# Swapping residues in a nanobody against a DUF2750 protein

The target was a bacterial DUF2750 domain-containing protein.

Target sequence: MTQSASQAWAFYREVAAAKTLWTVEDDVGYPAPKTAEGRRAQPFWSSQSRAAKVVAEVPAYAAFSPVAIPWDRFCETWVPDLMQDGLLVGVNWSGPRATGFDMEPEELKRNVQALIEDPKLRAPSA

Starting nanobody (VHH), numbered sequentially along the chain: QVQLVESGGGVVQPGRSLRLSCAASGFTIEIHSVGWYRQAPGKQRELVASITSPSNRINYADSVKGRFTISRDNSKNTMYLQMNSLKPEDTAVYYCAKLPKRRGIPGGIYWGQGTQVTVSS

Co-folded model of the target and the binder:
Amino acid sequence: MTQSASQAWAFYREVAAAKTLWTVEDDVGYPAPKTAEGRRAQPFWSSQSRAAKVVAEVPAYAAFSPVAIPWDRFCETWVPDLMQDGLLVGVNWSGPRATGFDMEPEELKRNVQALIEDPKLRAPSA
Amino acid sequence: QVQLVESGGGVVQPGRSLRLSCAASGFTIEIHSVGWYRQAPGKQRELVASITSPSNRINYADSVKGRFTISRDNSKNTMYLQMNSLKPEDTAVYYCAKLPKRRGIPGGIYWGQGTQVTVSS
């Protein structure tokens, strides 16, 4: 398992508990870089500190600011918007190039919602 | 399709107020950057005020700071411009606009049809 897969699992648990996730924005809008597979993804983080670390450490993100999104708003508004634009979601991207897991918005919603609906699945990490 | 419909313009005396409305459809105003622009006869269209979403970062042109207030009501998908202490120099057609949301994705500014504001002495 890569560090990227571990960050995805942490994402699901943290968002299910906090009912909040984070993206970044500047005065133009949101980042949507191309992934290795060629589709674009908008990055999201499961905490402010994870997003802030990327802003502080990755030059491409230095002009952005972390922005909180309530989980209900993500599901109702952001998921349809991301789908309309054909975007993947980046999940807790990290490291010097801010990379990691990418997935369909609906898959992220389903994975987090499963943990919300069954609290036993949010058990502490091994 | 994206549509923006301005309303609330009119003819007013200097020192009075107007409130402009922009009803949006085809996109969710809550998660997009939006703004008001104006164009006086013979001049280029200029930014008056903008809101960056979702942080609600607001920018104003220097000429309107302290007099104009931009806001939005996400439940109505509507943006507003409250214009106080109007001056003859505020006379213009006012446009609401949807601004590009994401870097690197093709797309431009979407404009409404405009609403005339005339401040006559």

All structures and binding outcomes here were computed predictions, with nothing measured in the laboratory.

## Round 1: L99Q

The first swap replaced L99, a residue in the binder's CDR3 loop with no steady target contact. The predicted effect was positive, and this variant became the working design. Q99 made no steady contact either, but binder K101 traded its salt bridge with target D81 for one with E25, and binder I31 gained packing against target Y30. The benefit was probably indirect, through the shape of the loop.

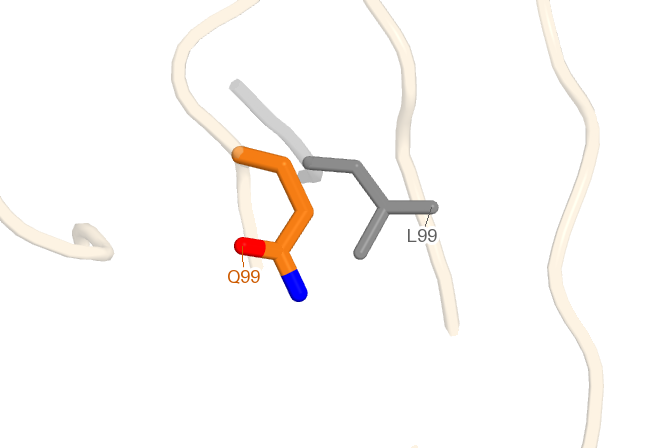
L99Q, with the old side chain gray and the new one orange; target residues, blue in close-ups, were too distant to draw here. Throughout, dashed lines are the polar contacts of just the one model drawn; some don't hold up in repeat predictions, and the text doesn't count them.

## Round 2: S55R

In CDR2, S55 hydrogen-bonded to target E25. Arginine there was predicted to impair binding, so serine stayed. R55 formed a salt bridge with E25 and a hydrogen bond to target S65, but binder K101 lost its own bridge to E25, and binder I31 lost its hold on target Y30. The longer side chain may have disturbed more than it added.

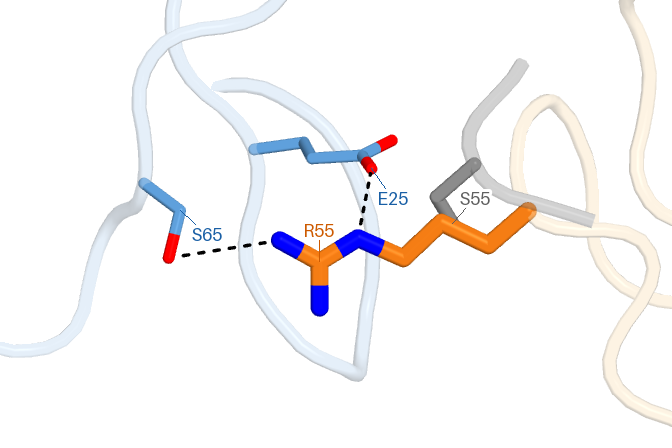
S55R beside target E25 and S65.

## Round 3: I31L+G104P+I105L

I31 in CDR1 nestled against target Y30, T77, W78 and D81. In CDR3, the G104 backbone hydrogen-bonded to target R40, and I105 rested on target L87. Together, the swaps had a strongly negative predicted effect and were discarded. No reliable pose emerged. Altered branching at the isoleucines or proline's restricted backbone could have spoiled the fit, but no single swap could be blamed.

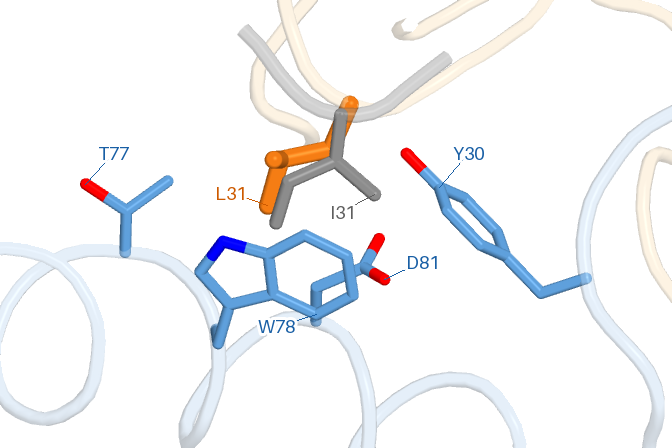
I31L among target Y30, T77, W78 and D81.

## Round 4: S55D

Aspartate replaced binder S55, the hydrogen-bond partner of target E25. The predicted effect was negative, and the working design stood. D55 put one negative charge close to another, so repulsion from E25 probably took the place of a useful bond.

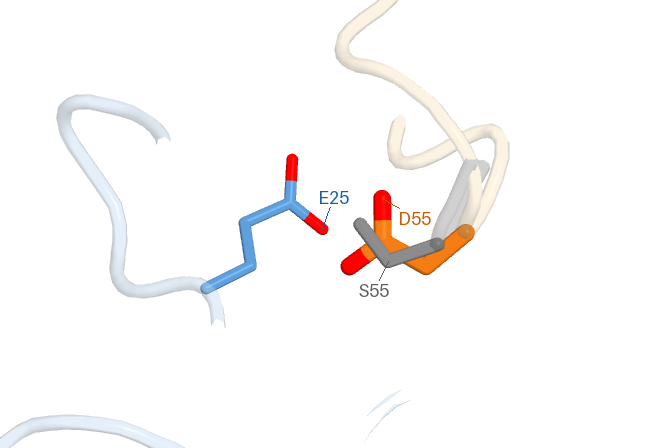
S55D next to target E25.

## Round 5: R57N

R57 in CDR2 only grazed target D26, D27 and S65. Swapping it for asparagine was predicted to impair binding and was not kept. N57 had no steady contact, while binder K101 shifted from target E25 toward D81 and D85, and binder I31 lost its packing on target Y30. The faint contacts at position 57 did not themselves explain the result.

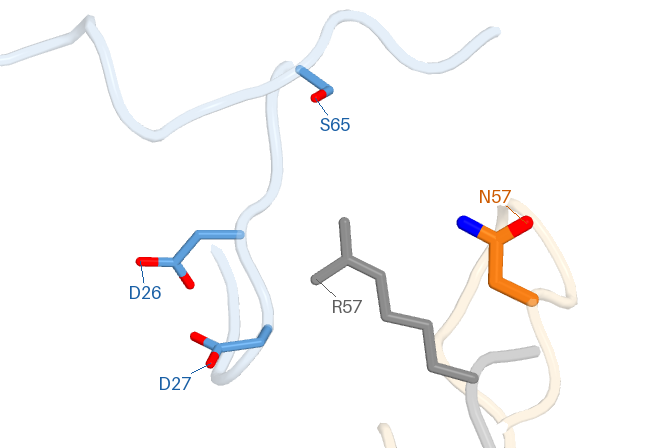
R57N near target D26, D27 and S65.

## Round 6: T52V+R57L+K101R

In CDR2, T52 brushed target E25, and R57 lay at the edge of the interface. K101 in CDR3 formed a salt bridge with E25, lay against target G29 and Y30, and bonded to Y30 backbone to backbone. The combination was predicted to improve binding, and all three swaps entered the working design.

V52 still only brushed E25, and L57 had no steady contact. R101 kept the bridge and added hydrogen bonds to the backbone of target D26 and V28. Arginine's extra hydrogen-bond donors offered a plausible explanation, although its contribution could not be separated from the other swaps.

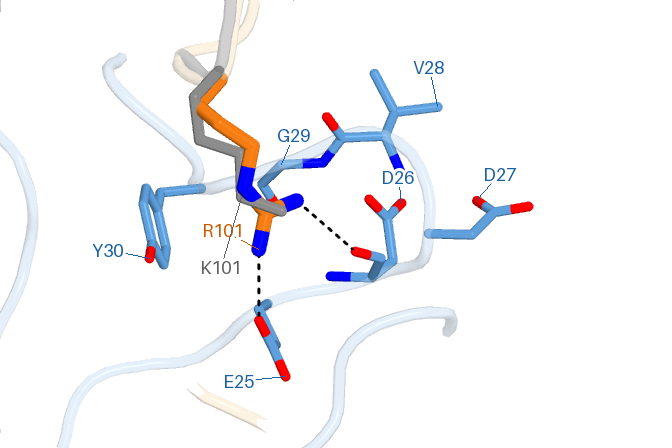
K101R along target residues E25 through Y30.

## Round 7: P100M

P100 in CDR3 made only glancing contact with target V28. With methionine, the predicted effect was strongly negative, so proline remained. M100 lightly touched target V28 and G29, while neighbouring binder R101 lost its links to target E25 and D26. Proline's ring may have mattered by holding the loop in a useful shape.

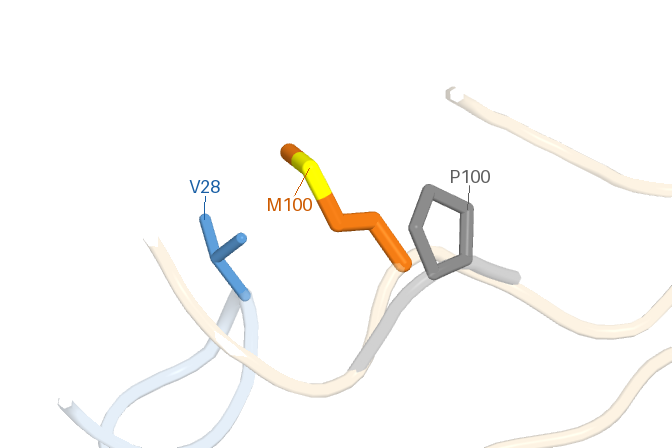
P100M beside target V28.

## Round 8: T28I+S55D+P100D

These swaps spanned all three binder loops: T28 grazed target D81, S55 bonded to target E25, and P100 brushed target V28. They were predicted to impair binding severely, and none was retained. The nanobody could not be placed with confidence. Repulsion at position 55 and the loss of proline were both plausible causes, while the effect of T28I remained unknown.

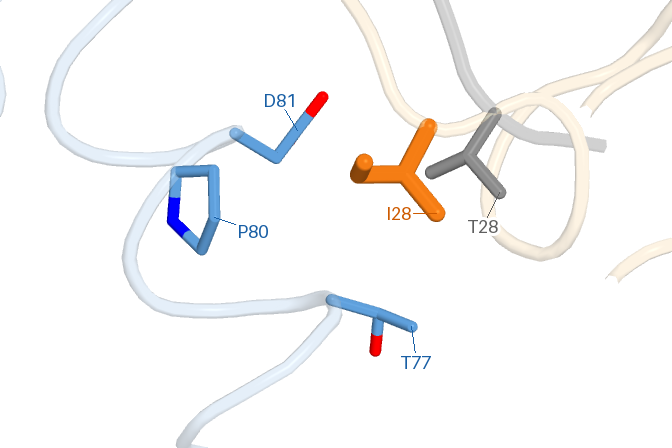
T28I near target T77, P80 and D81.

## Round 9: H32N+S55N+G104E

Each original binder residue made a hydrogen bond to the target: H32 in CDR1 to D81, S55 to E25, and the G104 backbone to R40. A large negative effect was predicted, leaving the working design unchanged.

N32 and E104 preserved their bonds, and E104 also leaned on R40, but N55 only skimmed target E25 and V67. Binder R101 also lost its links to target E25 and D26. A weaker grip around E25 may have contributed, though the responsible swap was not isolated.

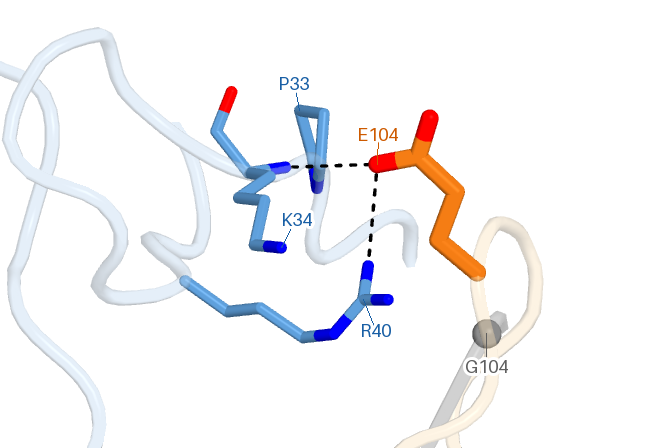
G104E near target P33, K34 and R40.

## Round 10: R102Y

R102 in CDR3 formed salt bridges with target D81 and D85, hydrogen-bonded to Q42, and lay against Y30 and L87. Tyrosine was predicted to improve binding greatly and joined the working design.

The pose shifted. Y102 settled against target A32 and R40, hydrogen-bonding to the latter. Binder R101 left target E25 and took over the site formed by Q42, D81, D85 and L87, while binder T28, V52 and S55 gained contacts. Removing one of the adjacent arginines may have freed that acidic site for the other, allowing a better overall fit.

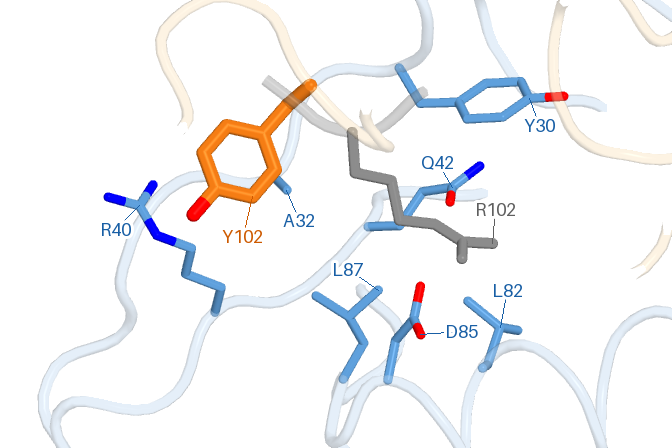
R102Y with target Y30, A32, R40, Q42, L82, D85 and L87.

## Round 11: P100S

In the shifted pose, binder P100 sat against target V28. Serine had a strongly negative predicted effect and was set aside. There was no dependable pose to inspect. Both a long nonpolar residue and a small polar one had now fared badly here, suggesting that proline's backbone constraint was the important property.

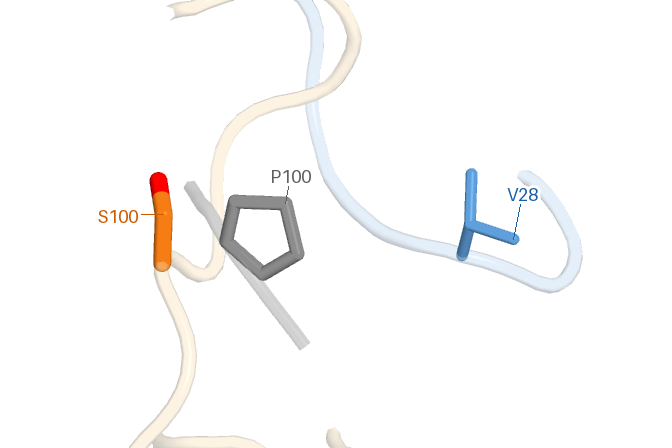
P100S beside target V28.

## Round 12: Q99M

Binder Q99 also rested on target V28 by this point. Methionine left predicted binding about the same, and glutamine was retained. M99 kept the V28 contact, and binder E30 gained packing against target T77. Either of these similarly sized, flexible side chains apparently served, regardless of polarity.

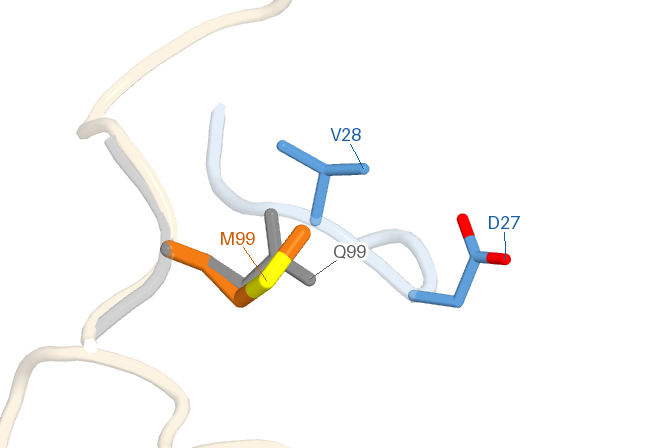
Q99M near target D27 and V28.

## Round 13: R101F

Binder R101 bridged to target D81 and D85, hydrogen-bonded to Q42, lay against L87, and paired its backbone with that of Y30. Phenylalanine was predicted to impair binding sharply, so arginine stayed. No trustworthy pose was obtained. A phenyl ring offered neither positive charge nor hydrogen-bond donors, which probably made it a poor match for this acidic site.

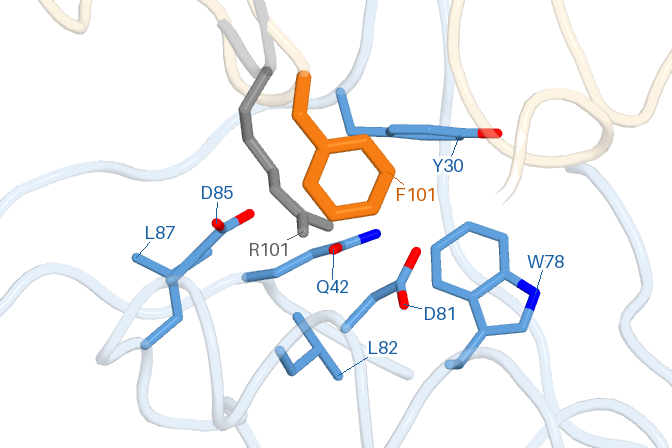
R101F among target Y30, Q42, W78, D81, L82, D85 and L87.

## Round 14: I31Y

Binder I31 was tucked against target Y30, T77, W78 and D81, with a backbone hydrogen bond to Y30. The predicted effect of tyrosine was large and negative, and the swap was dropped. Y31 instead contacted target R73 and T77, the pose shifted, and binder H32 lost its bond to target D81. The space beside the target's aromatic residues was probably better suited to compact, nonpolar isoleucine.

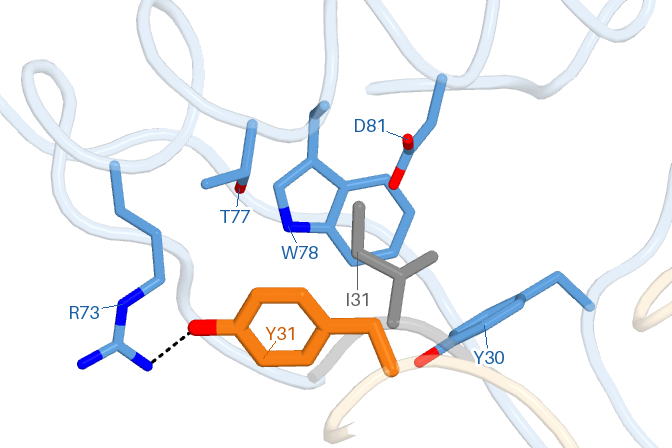
I31Y with target Y30, R73, T77, W78 and D81.

## Round 15: Y102S

Binder Y102 lay against target A32 and R40 and hydrogen-bonded to R40. The predicted effect of serine was roughly neutral, and tyrosine remained in the working design. S102 bonded to the backbone of target Y30, while binder I105 picked up packing against R40. The ring thus seemed dispensable, supporting the idea that the gain in round 10 came largely from removing arginine.

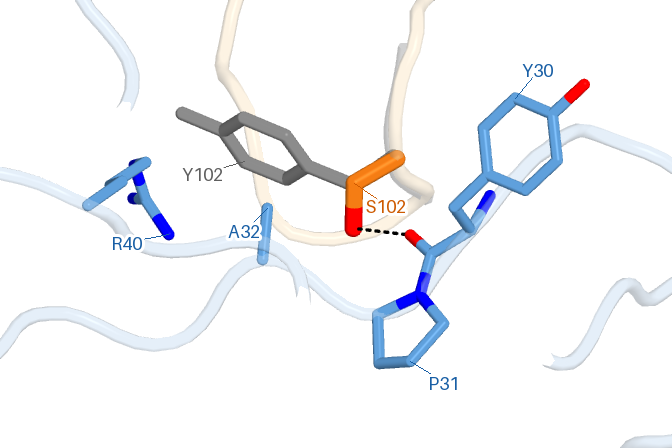
Y102S near target Y30, P31, A32 and R40.

## Round 16: E30S+H32R+S33W

In CDR1, E30 formed a salt bridge with target R73, H32 bonded to target D81, and S33 skimmed target D27 and V28. This set was predicted to impair binding greatly and was not adopted.

S30 hydrogen-bonded to R73, R32 bridged to target D81 and D85, and W33 made only faint contact. Meanwhile, binder I31 lost its packing on target Y30, as did binder Q99 and P100 on target V28. Those losses may have outweighed the new salt bridges, though the swaps' individual effects were unresolved.

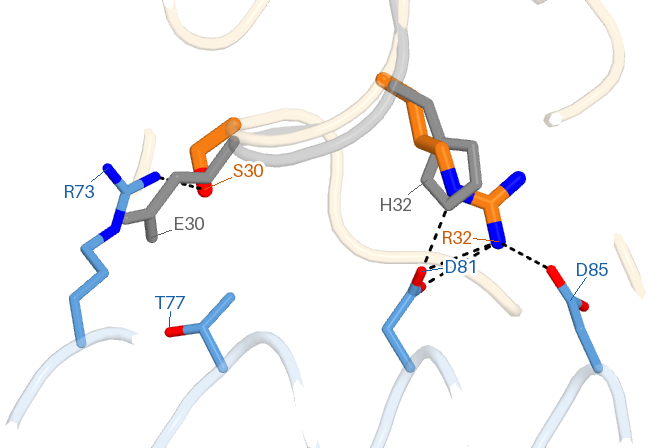
H32R and E30S with target R73, T77, D81 and D85.

## What the predictions favored

The best design was the working design from round 10, carrying T52V+R57L+L99Q+K101R+R102Y. It was predicted to bind far better than the start, with a confidently modelled interface.

Final sequence: QVQLVESGGGVVQPGRSLRLSCAASGFTIEIHSVGWYRQAPGKQRELVASIVSPSNLINYADSVKGRFTISRDNSKNTMYLQMNSLKPEDTAVYYCAKQPRYRGIPGGIYWGQGTQVTVSS

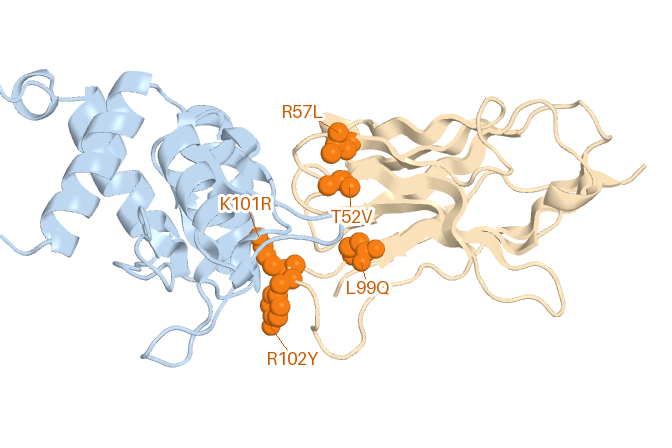
The final complex, with the target pale blue, the binder pale orange, and side chains that differ from the start as orange spheres.

In CDR3, the predictions favored arginine at 101, facing target D81 and D85 and bonded through its backbone to target Y30. Around it, they favored proline at 100, glutamine or methionine at 99, and tyrosine or serine over another arginine at 102. Binder R103, never varied, paired with target D26 and D27.

In the other loops, they favored isoleucine at 31 against target Y30 and W78, and a small, neutral serine at 55 for target E25. Binder P54 added packing on the same aromatic residues, while binder E30 and H32 engaged target R73 and D81, although none of these three was tested alone.

The predictions argued against a charged residue at binder position 55, an aromatic ring at 31 or 101, and the loss of proline at 100. Even on this acidic surface, added positive charge did not reliably help: the favored designs combined well-placed salt bridges with preserved packing around target V28 and Y30.